# Side-chain replacements in a minibinder against a SMI1/KNR4 family protein

The starting design was an 80-residue minibinder that set three strands and their loops against a SMI1/KNR4 family (SUKH-1) protein from *Selenomonas ruminantium*. All structures and outcomes described here were computed, not measured.

Target sequence: MNYMELLDVNNGISDDVITAVEKEMKIKFPKEYRDFMLKYNGCEGEIGQLSYISMWKIEELEELNKSYSVEEFTPNFVYFGSDGGDMAYAFDFSAGEVSYIEFPFMSIDESDKEVLGATLDEFFMTLYKRR

Starting binder sequence: NPLPTVAVVSYEVRRDPLHPNRYLVFMKLKDGSLGMASVEADKDGKDLEFTLEGNPSGEFEVTPEDLDRILADVKKLEAQ

Predicted structure:
Amino acid sequence: MNYMELLDVNNGISDDVITAVEKEMKIKFPKEYRDFMLKYNGCEGEIGQLSYISMWKIEELEELNKSYSVEEFTPNFVYFGSDGGDMAYAFDFSAGEVSYIEFPFMSIDESDKEVLGATLDEFFMTLYKRR
Amino acid sequence: NPLPTVAVVSYEVRRDPLHPNRYLVFMKLKDGSLGMASVEADKDGKDLEFTLEGNPSGEFEVTPEDLDRILADVKKLEAQ
């Protein structure tokens, strides 16, 4: 099923902008996320019956992560979105493979994470199927 | 038993960029650890609710003097 039909999407962003953000933040985005952002530079809306997603524009990531002091408090995480409330969506770089997690904006305990998927499609599917 | 009290060596208060009635408080504690808190204001800015998020090493409280200073700084930001 194409979850993207349910979401408001932005125009895609250039590969050069994505690479510049990776350099500034000193990270490597997962391939599926990069491919998605080339098509749609973020999105937002209701997904499934219980979930809301705001996936931020890539240009906003550095400043939003600085605002929550993510590097200082949870250095293995990078926030890329929000549920519109108290939960951030984030990349977890703590293992060799990057995973997609849900994590409270105001937590300093990495164990508060919930793993939502190993791929962006799994991440969207998990949010879509929530009851 | 009451929670241990830890003095705040330094702190920074910021507006929450995503929640207009919330403020973020980032603290360096005397025991060398980091702390995080939030302050939520009602729509008139008259009532402030401080929530301590803690640190990974355990639960603690801030001193009344440190809390008063933090809340005063939030009120200054509200007035701007």

The binder's strands laid Leu24, Phe26, Leu34 and Met36 across a hydrophobic surface formed by target Tyr68, Phe73, Met106 and Ile108. Binder Arg14 and the following loop met the helical region around target Ser67, while a second binder loop reached target Met106 and Ile108. Each candidate was built on, and compared with, the best design so far, called the baseline.

## The strand face and its neighbouring loops

The first candidate combined F26A and L34Q. Binder Phe26 had rested against target Tyr68, Ser69 and Phe73, and Leu34 against target Glu72 and Phe73. Following these replacements, the complex showed impaired predicted binding. Ala26 reached only target Phe73, while Gln34 added a hydrogen bond to target Glu72, which probably could not repay the lost hydrophobic burial.

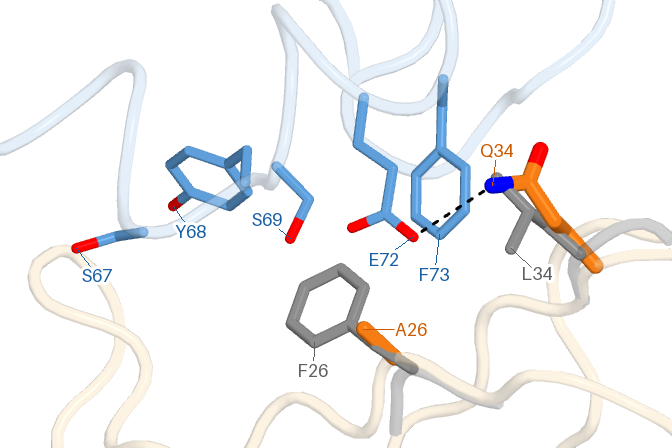
F26A and L34Q near target Tyr68, Glu72 and Phe73, with old side chains gray, new ones orange and target residues blue. Here and below, any dashes link polar atoms that lie close in one sampled model; the text follows the consensus of the predictions, so the two can differ.

Next came P17E, R22K and M36I. Binder Pro17 had touched target Leu64, Ser67 and Tyr68; Arg22 had formed a salt bridge with target Asp86; and Met36 had met target Phe73, Met106 and Ile108. The replacements left the design a much weaker predicted binder. Ile36 kept its partners, but Lys22 lost the bridge. Glu17 lost target Tyr68 and lay near target Glu63, where like charges may have repelled.

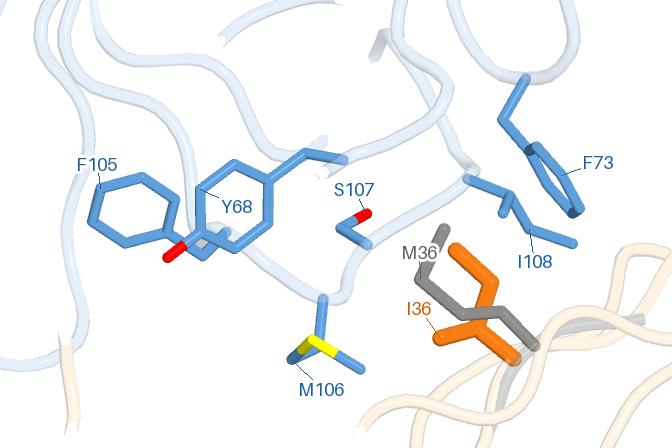
M36I beside target Phe73, Met106 and Ile108.

Y11A replaced a binder tyrosine with no lasting target contact, and M36L revisited the same methionine. After both, the binder was predicted to hold the target more tightly, and this candidate became the baseline. Leu36 gave up target Phe73 but retained Met106 and Ile108, while binder Lys28 gained a salt bridge to target Glu72. The less flexible leucine may have suited this patch, although Ala11 could have contributed indirectly.

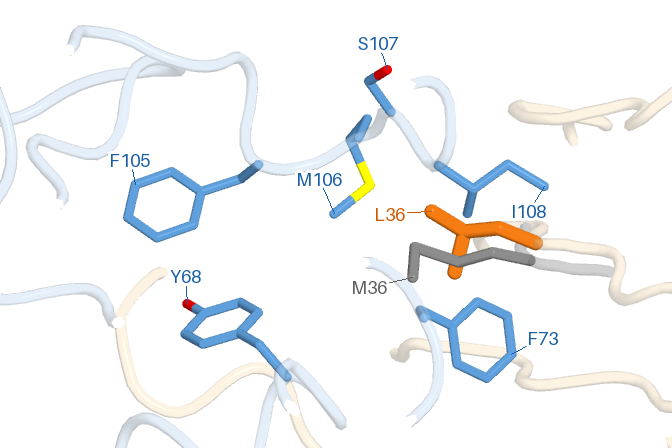
M36L among target Phe73, Met106 and Ile108.

K28R, E53I and G54P altered that bridging lysine, a binder glutamate lying against target Met106, and a glycine grazing target Ile108. For this variant, the modelled interface bound better, and all three were carried forward. Arg28 preserved the bridge, Ile53 still met target Met106, and binder Pro56 gained target Asp109. Removing a charge beside methionine and stiffening the loop with proline were both plausible benefits.

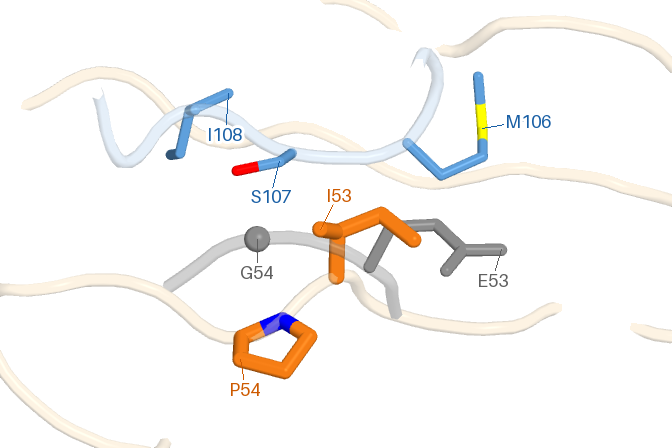
E53I and G54P alongside target Met106, Ser107 and Ile108.

P17R changed the binder proline beside target Leu64, Ser67 and Tyr68, while G35M and P54I changed residues that only brushed target Ile108 and, for Gly35, Phe73. Together they were expected to weaken binding greatly. Arg17 formed a salt bridge with target Glu63 yet lost Tyr68, as Glu17 had. Met35 added no contact, and binder Ile54 and Pro56 lost touch with the target. The loops may have depended on proline for their shape.

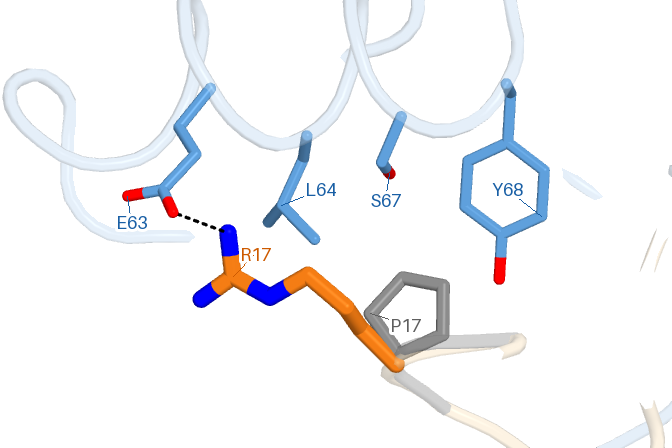
P17R near target Glu63, Leu64, Ser67 and Tyr68.

I53A shortened the binder side chain on target Met106, and T63P changed a binder residue without steady target contact. Introducing them raised predicted binding, giving a new baseline. Ala53 still touched target Met106, while binder Pro54 now met target Ser107 and made a backbone-to-backbone hydrogen bond with target Ile108. The smaller side chain may have let the loop settle closer, though Pro63 was not tested separately.

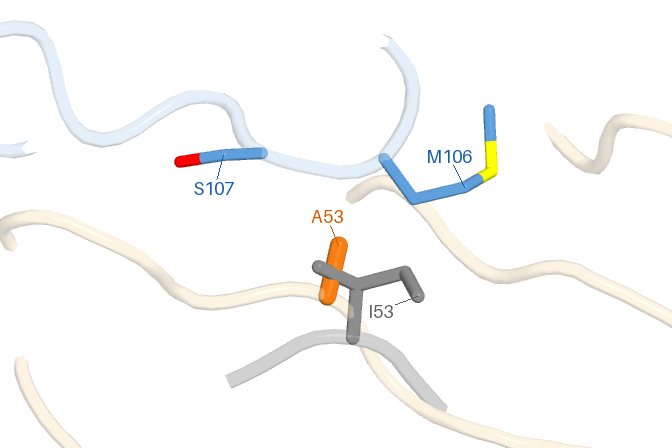
I53A next to target Met106 and Ser107.

## Around target Tyr68, Asp86 and Met106

L24I and N55R concerned a binder leucine touching target Tyr68 and Met106 and an asparagine against target Ile108. Following these replacements, predicted binding was essentially unchanged, so the baseline stood. Both new residues kept their predecessors' partners, although a few other contacts lapsed. Isoleucine apparently supplied a comparable hydrophobic surface.

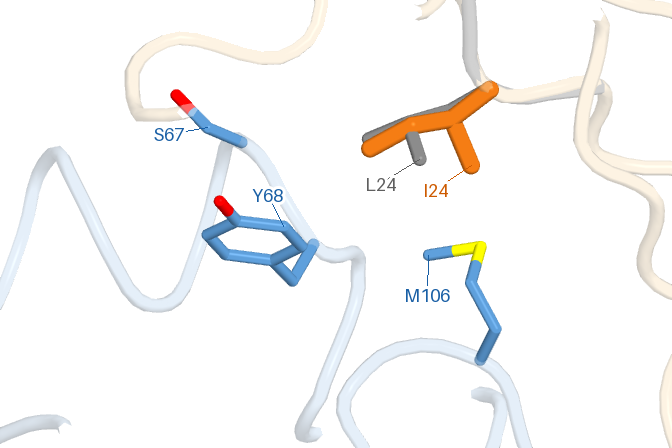
L24I with target Ser67, Tyr68 and Met106.

R22Q removed the binder arginine that bridged to target Asp86 and leaned on Met106, and M27L changed a residue marginally near target Phe73. The pair left the design about as good a predicted binder, and was not adopted. Gln22 merely skimmed target Met106, and Leu27 stayed peripheral. The salt bridge thus appeared dispensable, perhaps because water competes well for exposed charges.

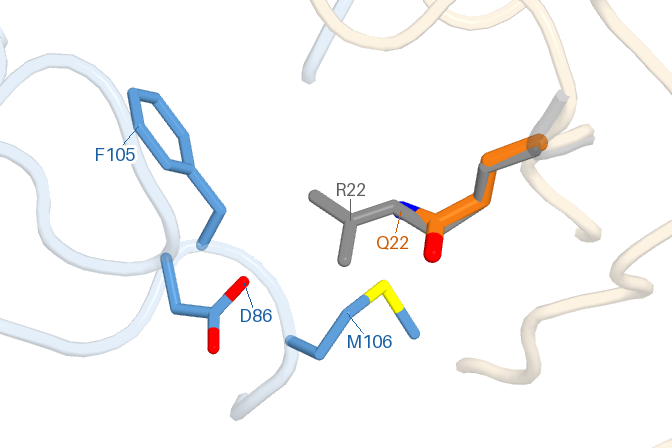
R22Q near target Asp86, Phe105 and Met106.

L24Y and F26P replaced the two binder residues of the second strand that shared target Tyr68. After these changes, the binder was predicted to hold the target far more loosely. No reliable bound arrangement emerged, so new contacts could not be assigned. Proline lacks the backbone amide hydrogen used in strand pairing, and tyrosine may have crowded the interface.

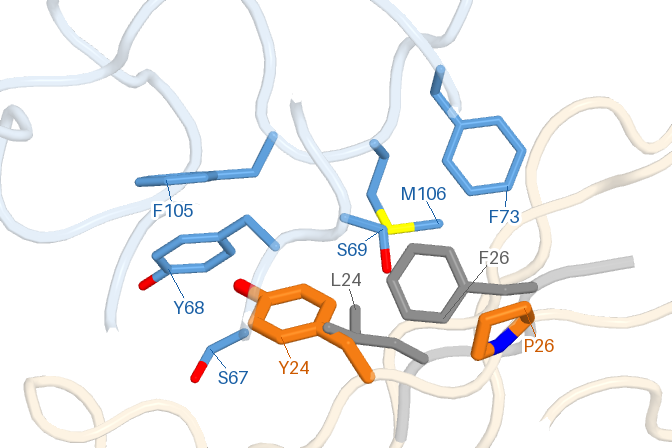
L24Y and F26P with target Tyr68, Phe73 and Met106.

H19Y accompanied R22G. Binder His19 had hydrogen-bonded to the backbone of target Gly85 and touched Phe105, with Arg22 nearby at target Asp86 and Met106. For this variant, the modelled interface bound worse. Neither new residue held a steady contact, and binder Leu24 lost target Met106. Since the salt bridge had proved expendable, the lost backbone hydrogen bond or glycine's destabilization of the strand seemed likelier causes.

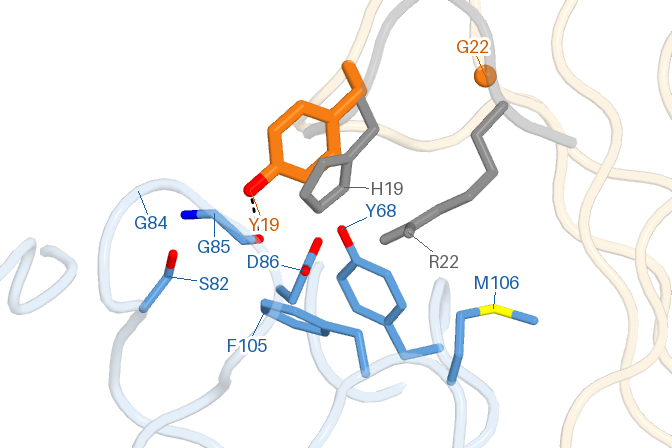
H19Y and R22G near target Gly85, Asp86 and Phe105.

## The target's helical face and adjoining loops

R14Y, F26H and L34Q were tried together. Binder Arg14 had hydrogen-bonded to target Ser69 and the backbone of Lys66 and Ser67, while Phe26 and Leu34 had shared target Phe73. The combination was expected to weaken binding severely. Tyr14 made no stable contact, and His26 lost target Tyr68. New hydrogen bonds from His26 to target Ser69 and Gln34 to target Glu72 apparently could not offset those losses.

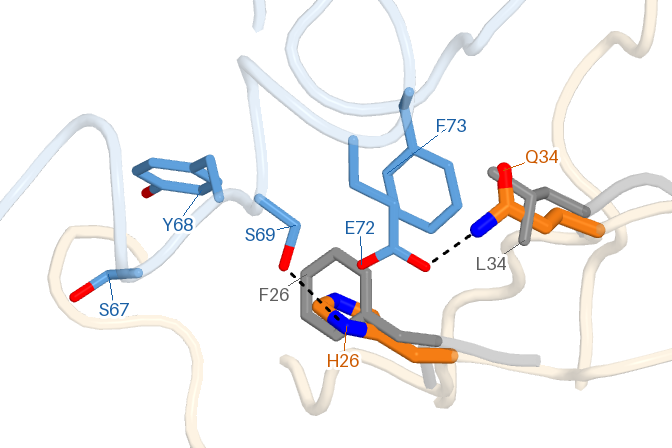
F26H and L34Q against target Tyr68, Ser69, Glu72 and Phe73.

R14K, R22L and L34I changed the same hydrogen-bonding arginine, the binder's partner for target Asp86, and the leucine on target Glu72 and Phe73. Introducing them sharply lowered predicted binding. Lys14 lost the hydrogen bond to target Ser67, Leu22 disengaged, and Ile34 exchanged target Glu72 for Ile108. Binder Pro54 also lost its backbone hydrogen bond. Lysine may have been unable to match the reach of arginine's broad guanidinium group, though its share was not isolated.

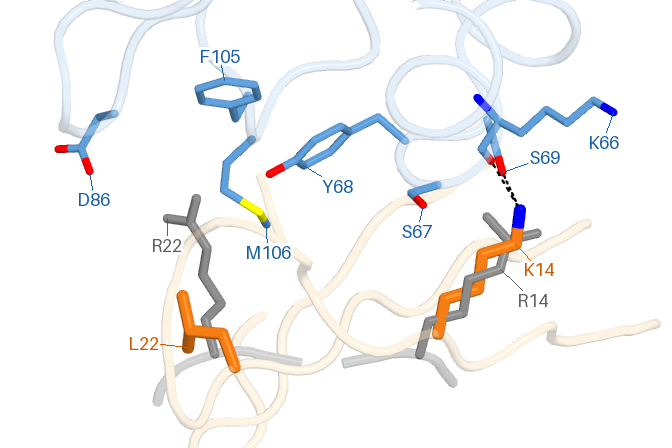
R14K and R22L with target Lys66, Ser67, Ser69 and Asp86.

H19Q and R28K replaced the binder histidine at target Gly85 and Phe105 and the arginine bridging to target Glu72. Following them, the complex showed roughly unchanged predicted binding, and the baseline was retained. Lys28 scarcely reached target Glu72, suggesting another optional salt bridge. Gln19, unlike Tyr19, preserved the hydrogen bond to target Gly85, which may have been this position's main contribution.

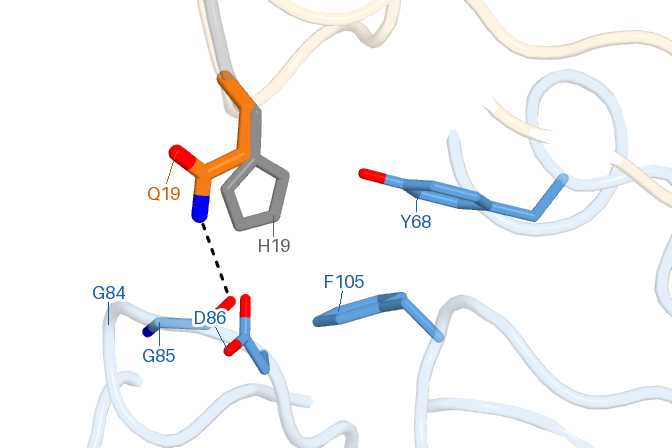
H19Q beside target Gly85, Asp86 and Phe105.

D16W and F26Q altered two binder residues contacting target Tyr68, and P56Y the proline against target Ile108 and Asp109. They left the design a far weaker predicted binder. Trp16 reached target Phe105 and Met106, and Gln26 and Tyr56 gained hydrogen bonds to the target backbone. However, Gln26 lost target Tyr68, binder Leu18 lost target Trp56, and binder Arg14 lost target Lys66. The new contacts seemingly came at the expense of the established fit.

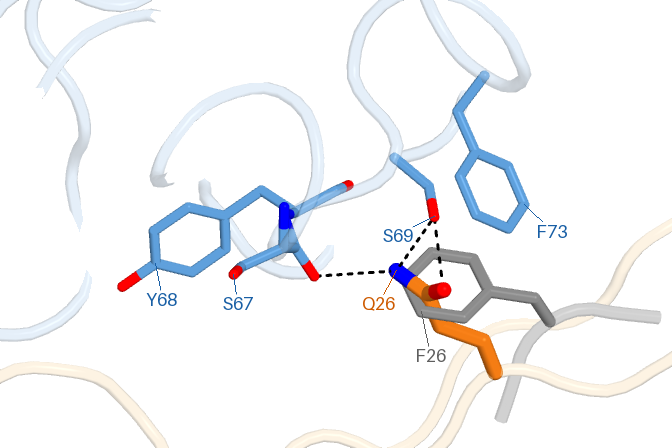
F26Q among target Ser67, Tyr68, Ser69 and Phe73.

## Around target Phe73 and Ile108

M27F and G35L enlarged two binder residues at the fringe of target Phe73, with Gly35 also near target Ile108. After these replacements, the binder was predicted to hold on more loosely. Both remained marginal, while binder Pro54 lost target Ser107 and its hydrogen bond to target Ile108. The added bulk may have displaced that loop indirectly.

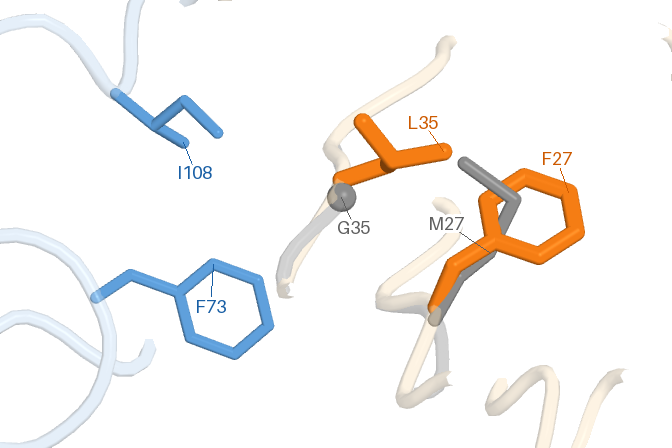
G35L and M27F near target Phe73 and Ile108.

L34F and P56N replaced the binder leucine on target Glu72 and Phe73 and the proline on target Ile108 and Asp109. For this variant, the modelled interface bound worse. Phe34 kept both partners, but Asn56 only grazed target Asp109, and binder Arg22, Leu24 and Ala53 all lost target Met106. A larger ring or a looser loop could have shifted the binder off that methionine.

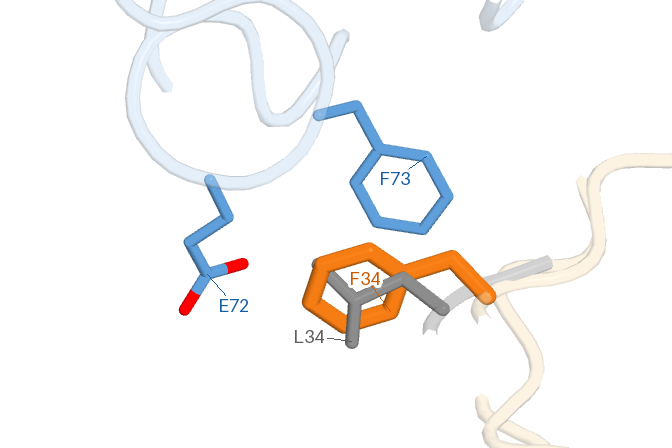
L34F against target Glu72 and Phe73.

## What the target asks of a binder

The best design was the baseline established by I53A and T63P. It differed from the start by Y11A, K28R, M36L, E53A, G54P and T63P, and its predicted binding was far better, with a confidently modelled interface.

Final binder sequence: NPLPTVAVVSAEVRRDPLHPNRYLVFMRLKDGSLGLASVEADKDGKDLEFTLAPNPSGEFEVPPEDLDRILADVKKLEAQ

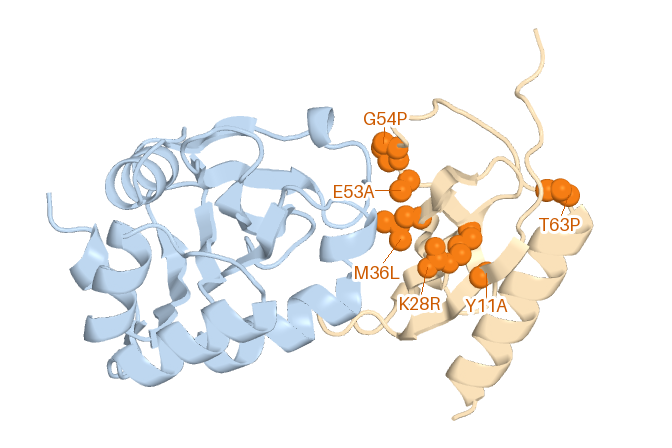
The whole final complex, with the target pale blue, the binder pale orange and side chains differing from the start as orange spheres.

Because replacements were always combined, preferences at single positions remained inferences. The predictions favored a hydrophobic binder face over target Tyr68, Phe73, Met106 and Ile108, made of Phe26, Leu34, Leu36 and leucine or isoleucine at 24. Every candidate that replaced Phe26 or Leu34 fared worse.

Around that face, they favored binder Arg14 for hydrogen bonding to the target's helical region, Asp16, Pro17 and Leu18 against target Tyr68, and histidine or glutamine at 19 for the backbone of target Gly85. Along target Met106 to Asp109, they favored a compact binder loop with Ala53, Pro54 and Pro56. The salt bridges from binder positions 22 and 28 appeared optional.

The changes to avoid, by these predictions, were trading hydrophobic contact for polar side chains, placing either charge at binder position 17, enlarging Gly35, and putting proline into the second strand.